Fitting a minibinder to a DUF3168 protein

The site on this target, a DUF3168 domain-containing protein from Tistrella, posed a problem of mixed chemistry. Its strands presented aromatic and aliphatic side chains among polar ones, beside a helix carrying both acidic and basic residues. A binder had to cover nonpolar surface while leaving charged groups either water or a partner.

Target sequence: MIAAARAIRDRLRAAAMPPLVSVAGAAELEAVREGTAPESGACYVIPWAEDPRPSQTSGGHRQPIAISVLTAVCIRTYEDGTGEAYLAEAETISAALKGALAGWTPDPADLLPIDYGGTRASQLAGVGTYWLVSMWLTSRQLYA

Starting binder, 72 residues with two helices: HKKYEELSPEEKREREREMAKVIIYIKQLEIAEYKRKTAKAKKEGDWEEYDKELDKLLALQEGLKKAIEEEN

Structure prediction before any mutation:
Amino acid sequence: MIAAARAIRDRLRAAAMPPLVSVAGAAELEAVREGTAPESGACYVIPWAEDPRPSQTSGGHRQPIAISVLTAVCIRTYEDGTGEAYLAEAETISAALKGALAGWTPDPADLLPIDYGGTRASQLAGVGTYWLVSMWLTSRQLYA
Amino acid sequence: HKKYEELSPEEKREREREMAKVIIYIKQLEIAEYKRKTAKAKKEGDWEEYDKELDKLLALQEGLKKAIEEEN
């Protein structure tokens, strides 16, 4: 899953800036704890899970591994208490992420094409910062 | 593996719950930021900034409590 997250980060840097302002990893997201507020359009690529599937062979070991990676994008709008500006920006960002990643093959020798896994938007009352979190799915084979 | 639009409602909800965990985590990081801003303004006696940042912090905390309750 680390290799998939790195490939997604690099792809988004090449293909989705703009509308993204930056693309970084999970370690950089921790910097928010230290008081560094993310810019609007900042994207963080988070390796999330591996889910091994049962082997289908008895003669040699080939085991599919499902891989999930999340993207979290910060959207700031301090001028709109209704969230209308957030929705328009979220639609633009979501389209750019899907355009860059859906159906794209990060490593044809190792990883299947990326599948879109869904999106959830956050909204906390009274604050002009929203987060758009999307799931990206791929898989690999484990040989032993 | 299925396209997203072909998922059952249960499968969609499971993915949404996983994504919500990241949202909650990120909002906890933001609360820590605003706690520092509020404390700094108080220490410096900047009461206009203190009131402004405290209002944001309280709104974030209330929203986080509600988001956590919805996930439980």

All structures and binding effects here were computed, and none was checked by experiment. Each mutant was made from, and compared with, the best design up to that point, called the template. Changes always refer to binder residues.

1. H1M changed the first residue, a loop histidine that lay against target D115. In short, binding was likely unchanged. The methionine met target A66 and L137 instead, and binder L60 lost contact with target V127. This exchange brought no apparent advantage, and the starting design remained the template.

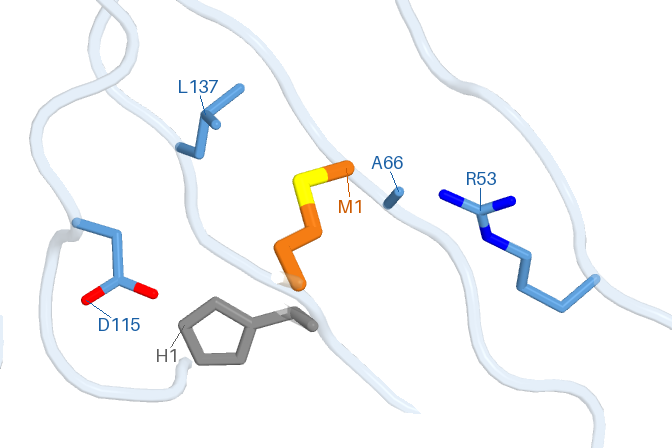
H1M with the old side chain in gray, the new one in orange, and target R53, A66, D115 and L137 in blue. Here and below, any dashes link polar atoms that lie close in one sampled model; the text follows the consensus of the predictions, so the two can differ.

2. K21E reversed the charge of a helix 1 lysine that rested on target W48. This mutant was predicted to bind worse and was set aside. It could not be placed reliably on the target, so the reason was uncertain, but a carboxylate may be a poor neighbor for the tryptophan ring.

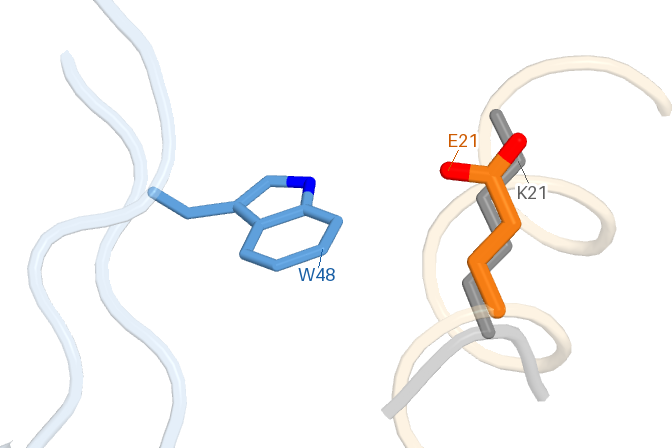
K21E beside target W48.

3. R15W replaced a helix 1 arginine that hydrogen-bonded to the backbone of target G117 and lay against target G117 and M135. Built into the template, it loosened predicted binding and was dropped. No dependable bound structure emerged, although a rigid, bulky indole may have been hard to accommodate here.

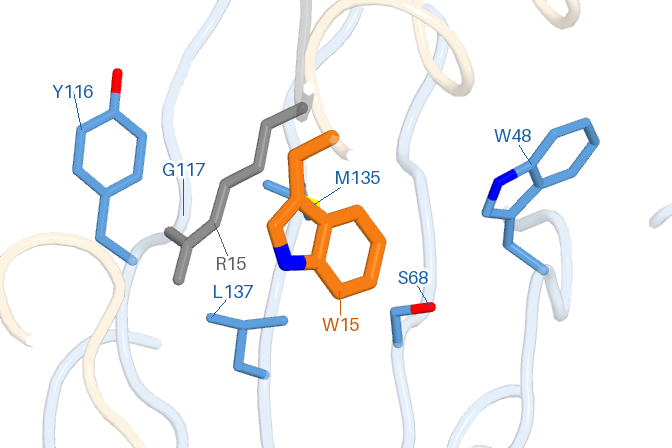
R15W near target W48, G117, M135 and L137.

4. E71F replaced the helix 2 glutamate that formed a salt bridge with target R120. The computed verdict was affinity-neutral, and E71 stayed. The phenylalanine found no lasting partner, while binder I23 gained contact with target A121. The salt bridge apparently contributed little, as is common when water competes for both charges.

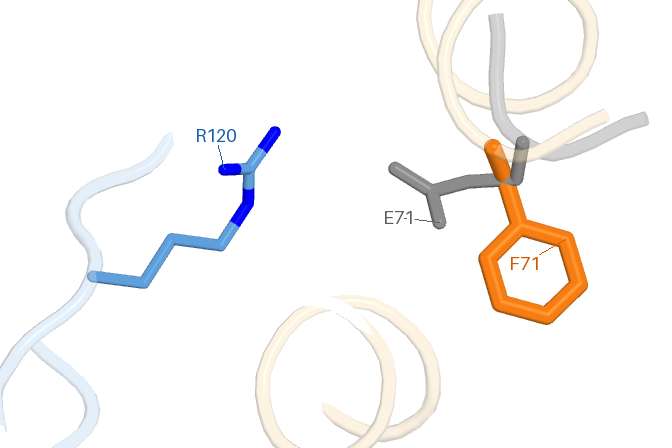
E71F with target R120.

5. V22L lengthened a helix 1 side chain that sat against target W48, L70 and V133. In brief, binding was likely far better, and this mutant became the template. Leucine touched the same residues, suggesting that its extra carbon and different branching filled the hydrophobic patch more snugly. The gain came even though binder R36 lost its hydrogen bond to the backbone of target R33.

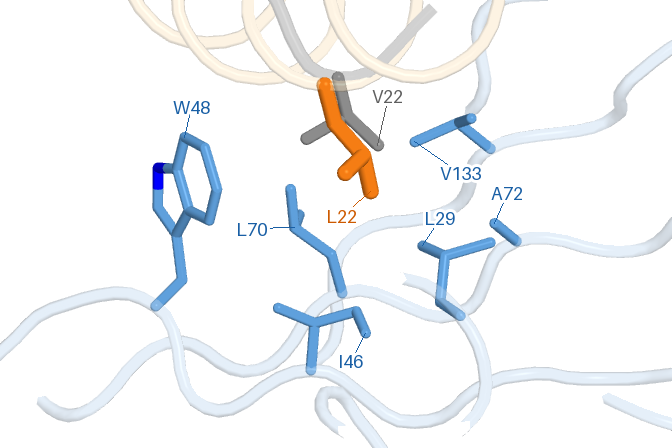
V22L among target I46, W48, L70, A72 and V133.

6. E16D shortened a helix 1 glutamate whose backbone hydrogen-bonded to target R120. This mutant was expected to bind far worse, and E16 was kept. There was no trustworthy bound arrangement to inspect, and a backbone bond alone did not explain such sensitivity to the side chain. Conserving charge was evidently not enough.

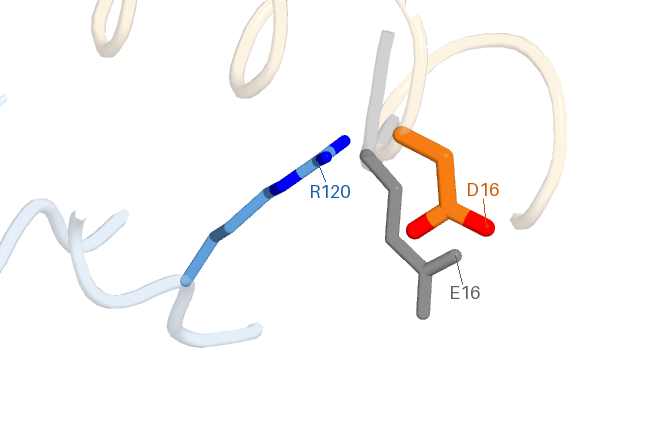
E16D near target R120, with the mutant laid onto the earlier design's pose.

7. R36K exchanged one positive residue for another in helix 1, where the arginine now only grazed target G35. Introduced into the template, it tightened modeled binding and was carried forward. The lysine lay against target E34 and formed a salt bridge with it, while binder A32 gained contact with target R33, and binder E33 with target V32. The shorter side chain probably suited the distance to the acidic partner.

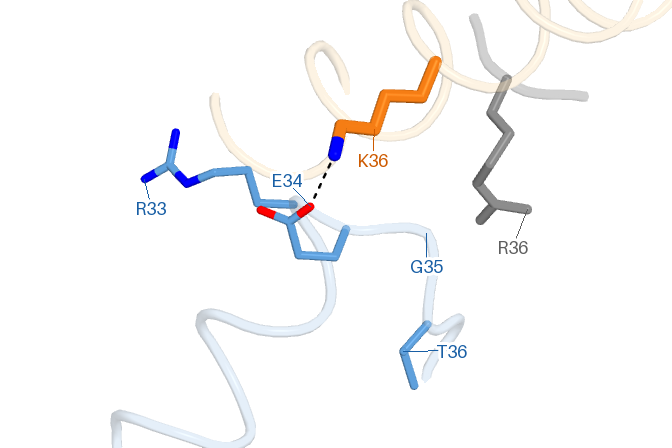
R36K beside target R33, E34, G35 and T36.

8. E33M and A67F came together. In helix 1, E33 had touched target V32 and G35, whereas A67 in helix 2 had no consistent partner. The pair was predicted to enhance affinity, and both entered the template. M33 kept the old contacts and added target A37, and F67 settled against target R120. Meanwhile binder A20 left target R120, and binder E70 lost a hydrogen bond to target Q123. Added nonpolar contact may have helped, but neither change could be credited alone.

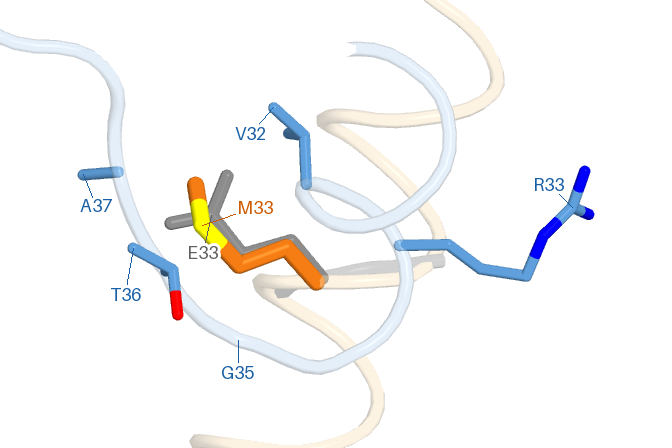
E33M beside target V32, R33, G35, T36 and A37.

9. E30Y replaced a helix 1 glutamate that touched and hydrogen-bonded to target W131. The upshot was likely better binding, and this mutant became the template. Tyrosine preserved both interactions and also reached target V32, L124 and V127, plausibly covering nonpolar surface without burying a charge. Elsewhere, binder Y25 met target L29, and binder K27 hydrogen-bonded to target S122 and the backbone of target Q123. Binder I23 and F67 lost their respective contacts with target A121 and R120.

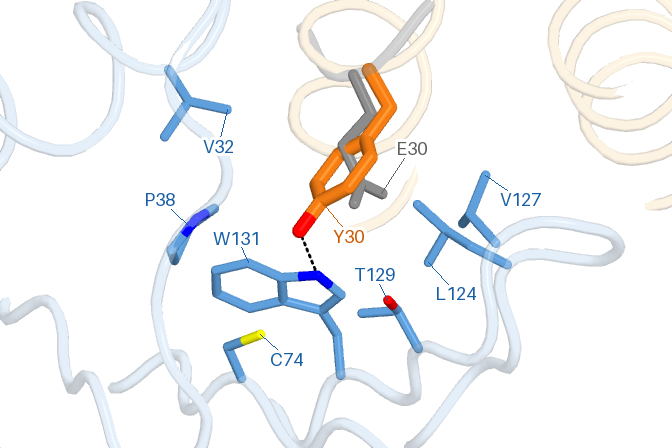
E30Y among target V32, L124, V127 and W131.

10. K27R and L60M altered both helices. K27 had hydrogen-bonded to target S122 and the backbone of target Q123, and L60 had rested on target L124 and V127. This mutant was predicted to bind about as well as the template and was not adopted. Both replacements kept those interactions, which probably explained the tie. R27 added target L124 and binder K37 reached target G35, but binder Y30 lost target V127.

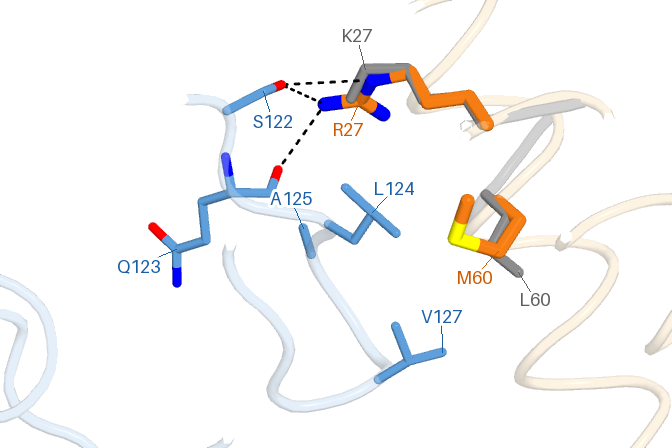
K27R and L60M with target S122, Q123, L124 and V127.

11. K2H changed a loop lysine that only brushed target D115. Placed in the template, it preserved computed binding and was not retained. Histidine made equally slight contact, suggesting that this position was too peripheral to matter much.

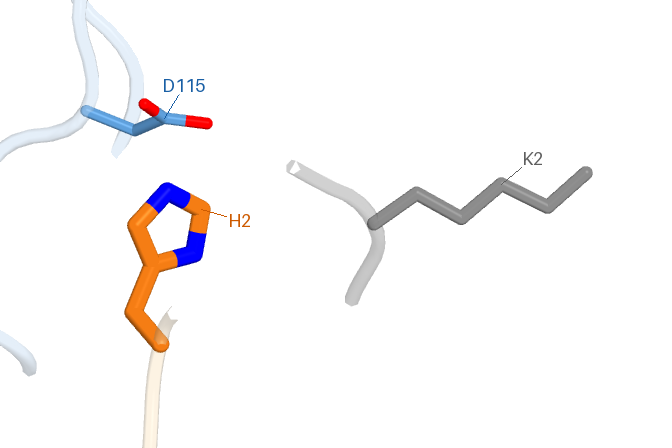
K2H near target D115, with the old binder laid onto the new pose.

12. I26K put a charge in helix 1 where isoleucine had nestled against target L29 and W131. It was modeled as affinity-reducing, and I26 stayed. Lysine still touched target W131 but lost target L29. Binder K27 also lost its hydrogen bond to target S122, and binder Y30 its contact with target V127. An ammonium group was probably costly to strip of water in these nonpolar surroundings.

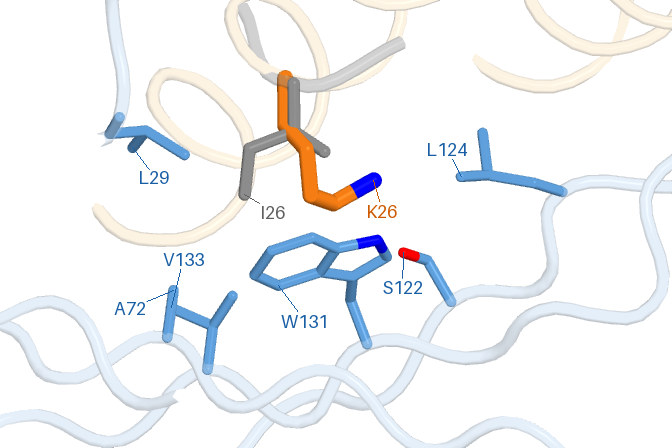
I26K among target L29, L124, W131 and V133.

13. M33A trimmed the helix 1 methionine that spanned target V32, R33, G35, T36 and A37. Put briefly, binding likely did not change, and the template stood. Alanine touched only target R33. Binder I23 regained target A121, while binder K27 lost its bond to the backbone of target Q123 and binder K56 lost target V127. Methionine's broad contact thus seemed dispensable, so the gain in mutant 8 may have come from removing the glutamate or adding F67.

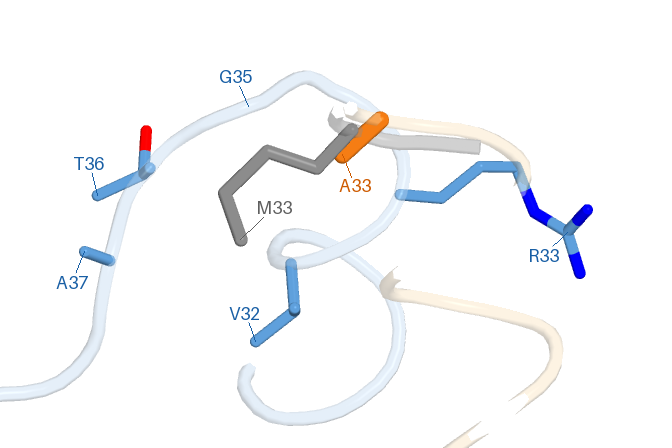
M33A beside target V32, R33, G35, T36 and A37.

14. L29E made an acid of the helix 1 leucine that lay along target L29, E30, V32 and R33. This mutant was expected to bind about the same and was not kept. Glutamate lost target L29 but formed a salt bridge with target R33, and binder F67 returned to target R120. The new interactions may have offset the lost nonpolar contact.

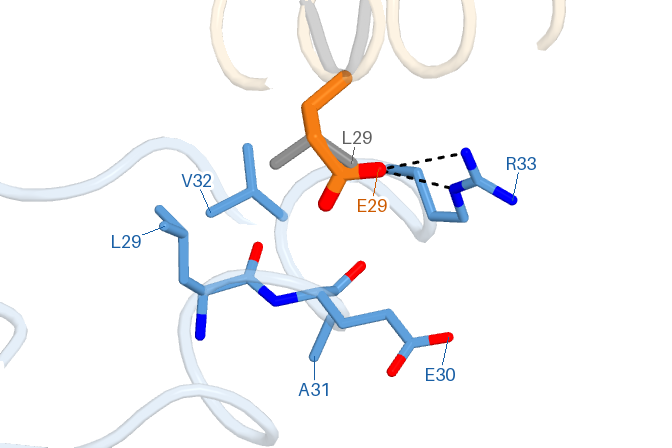
Binder change L29E with target L29, E30, V32 and R33.

15. A32L enlarged a helix 1 alanine that scarcely reached target R33. Added to the template, it left predicted binding much as it was, so A32 stayed. Leucine made fuller contact with target R33, but leaning on a flexible, charged side chain probably offered little.

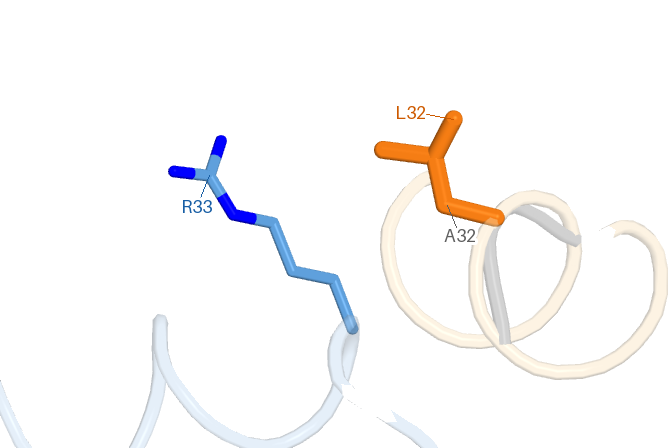
A32L beside target R33.

16. K21I removed the charge from the helix 1 position resting on target W48. The prediction was affinity-neutral, and K21 remained. Isoleucine lay against the same ring. Read alongside K21E, made on an earlier template, this suggested that lysine served through its hydrocarbon stem, with a positive charge optional and a negative one unwelcome.

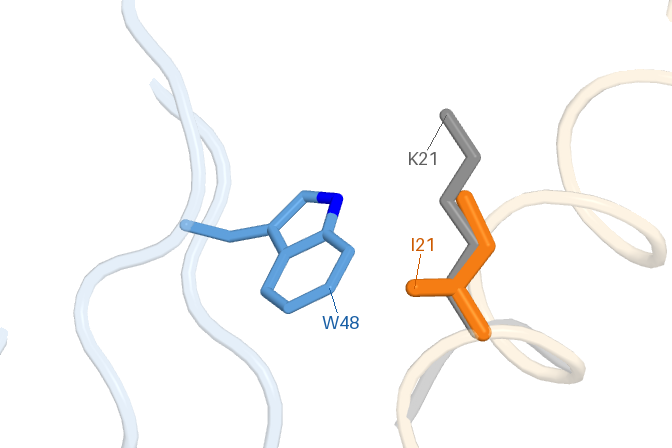
K21I beside target W48.

17. Y25R replaced a helix 1 tyrosine that leaned on target L29. The short version was likely no change, and Y25 was retained. Arginine traded that contact for a salt bridge with target E30, but also came close to the positive target R33. Repulsion and lost packing may have canceled the attraction.

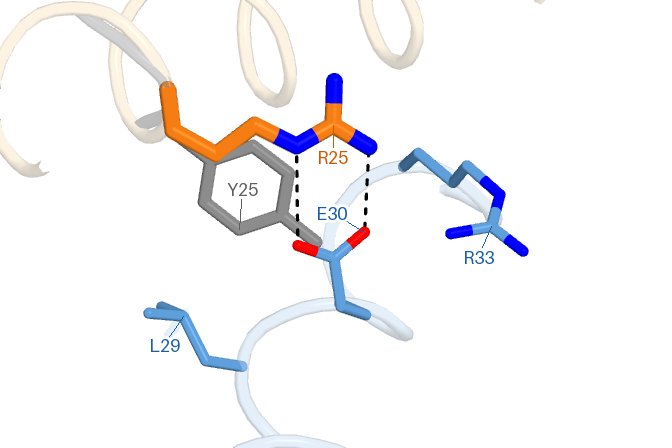
Y25R near target L29, E30 and R33.

18. R15A cut back the helix 1 arginine that, in this template, lay against target G117 and M135. This mutant was computed to bind about equally well, and the template was unchanged. Alanine kept contact with target M135, which binder E18 now touched too. Since arginine appeared dispensable, the earlier loss with R15W more plausibly reflected tryptophan's bulk, although the templates differed.

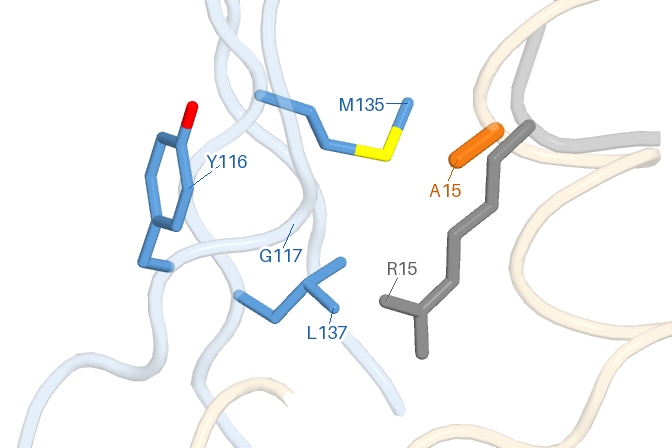
R15A near target Y116, G117, M135 and L137.

19. M33Y put an aromatic ring in helix 1 where methionine had covered target V32, R33 and G35 through A37. Engineered into the template, it maintained modeled binding and was not carried forward. Tyrosine lay on target R33, E34 and G35, while binder I23 gained target A121 and binder K56 lost target V127. Together with M33A, this pointed to a position tolerant of very different sizes.

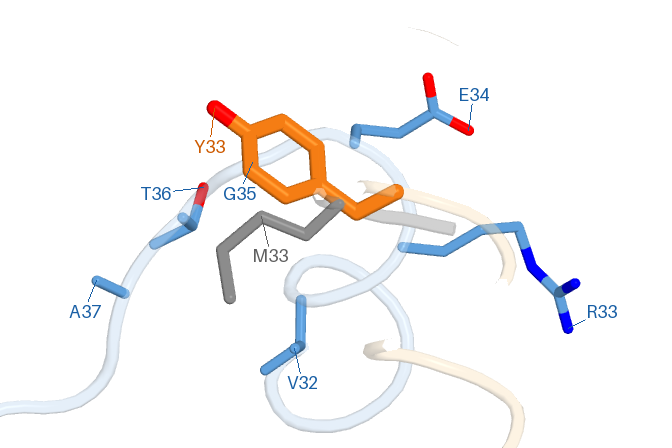
M33Y beside target V32, R33, E34, G35 and A37.

The best design overall was mutant 9, carrying V22L, E30Y, E33M, R36K and A67F. It was predicted to bind far better than the start, and its interface was modeled with confidence.

Final sequence: HKKYEELSPEEKREREREMAKLIIYIKQLYIAMYKKKTAKAKKEGDWEEYDKELDKLLALQEGLKKFIEEEN

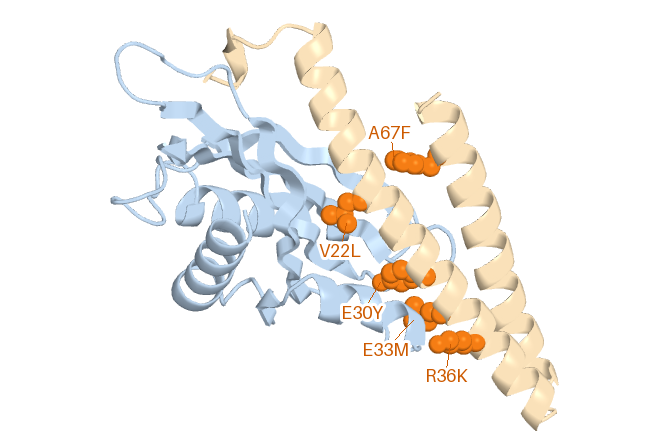
The whole final complex, with the target in pale blue, the binder in pale orange, and side chains that differ from the start as orange spheres.

The predictions favored a binder whose first helix laid a nonpolar face across the target's strands. Binder M19, L22, I23 and I26 formed that face, although M19 and I23 were never varied. Leucine suited position 22 much better than valine, against target W48, L70 and V133. Position 26 favored a hydrophobic residue, and position 30 a tyrosine able to hydrogen-bond to target W131 while covering its nonpolar neighbors. Around this core, the models preferred lysine to arginine at 36, beside target E34, and glutamate to aspartate at 16, beside target R120. M33 and F67 were favored as a pair, though F67 made no steady target contact in the final model.

Binder positions 1, 2, 25, 29, 32 and 71 accepted the replacements tried with no predicted gain, as did 27 and 60 together, and position 33 took uncharged residues both small and large. What the predictions argued against was a charge at 26, an acid at 21, a bulky ring at 15 and, most strongly, a shortened acid at 16.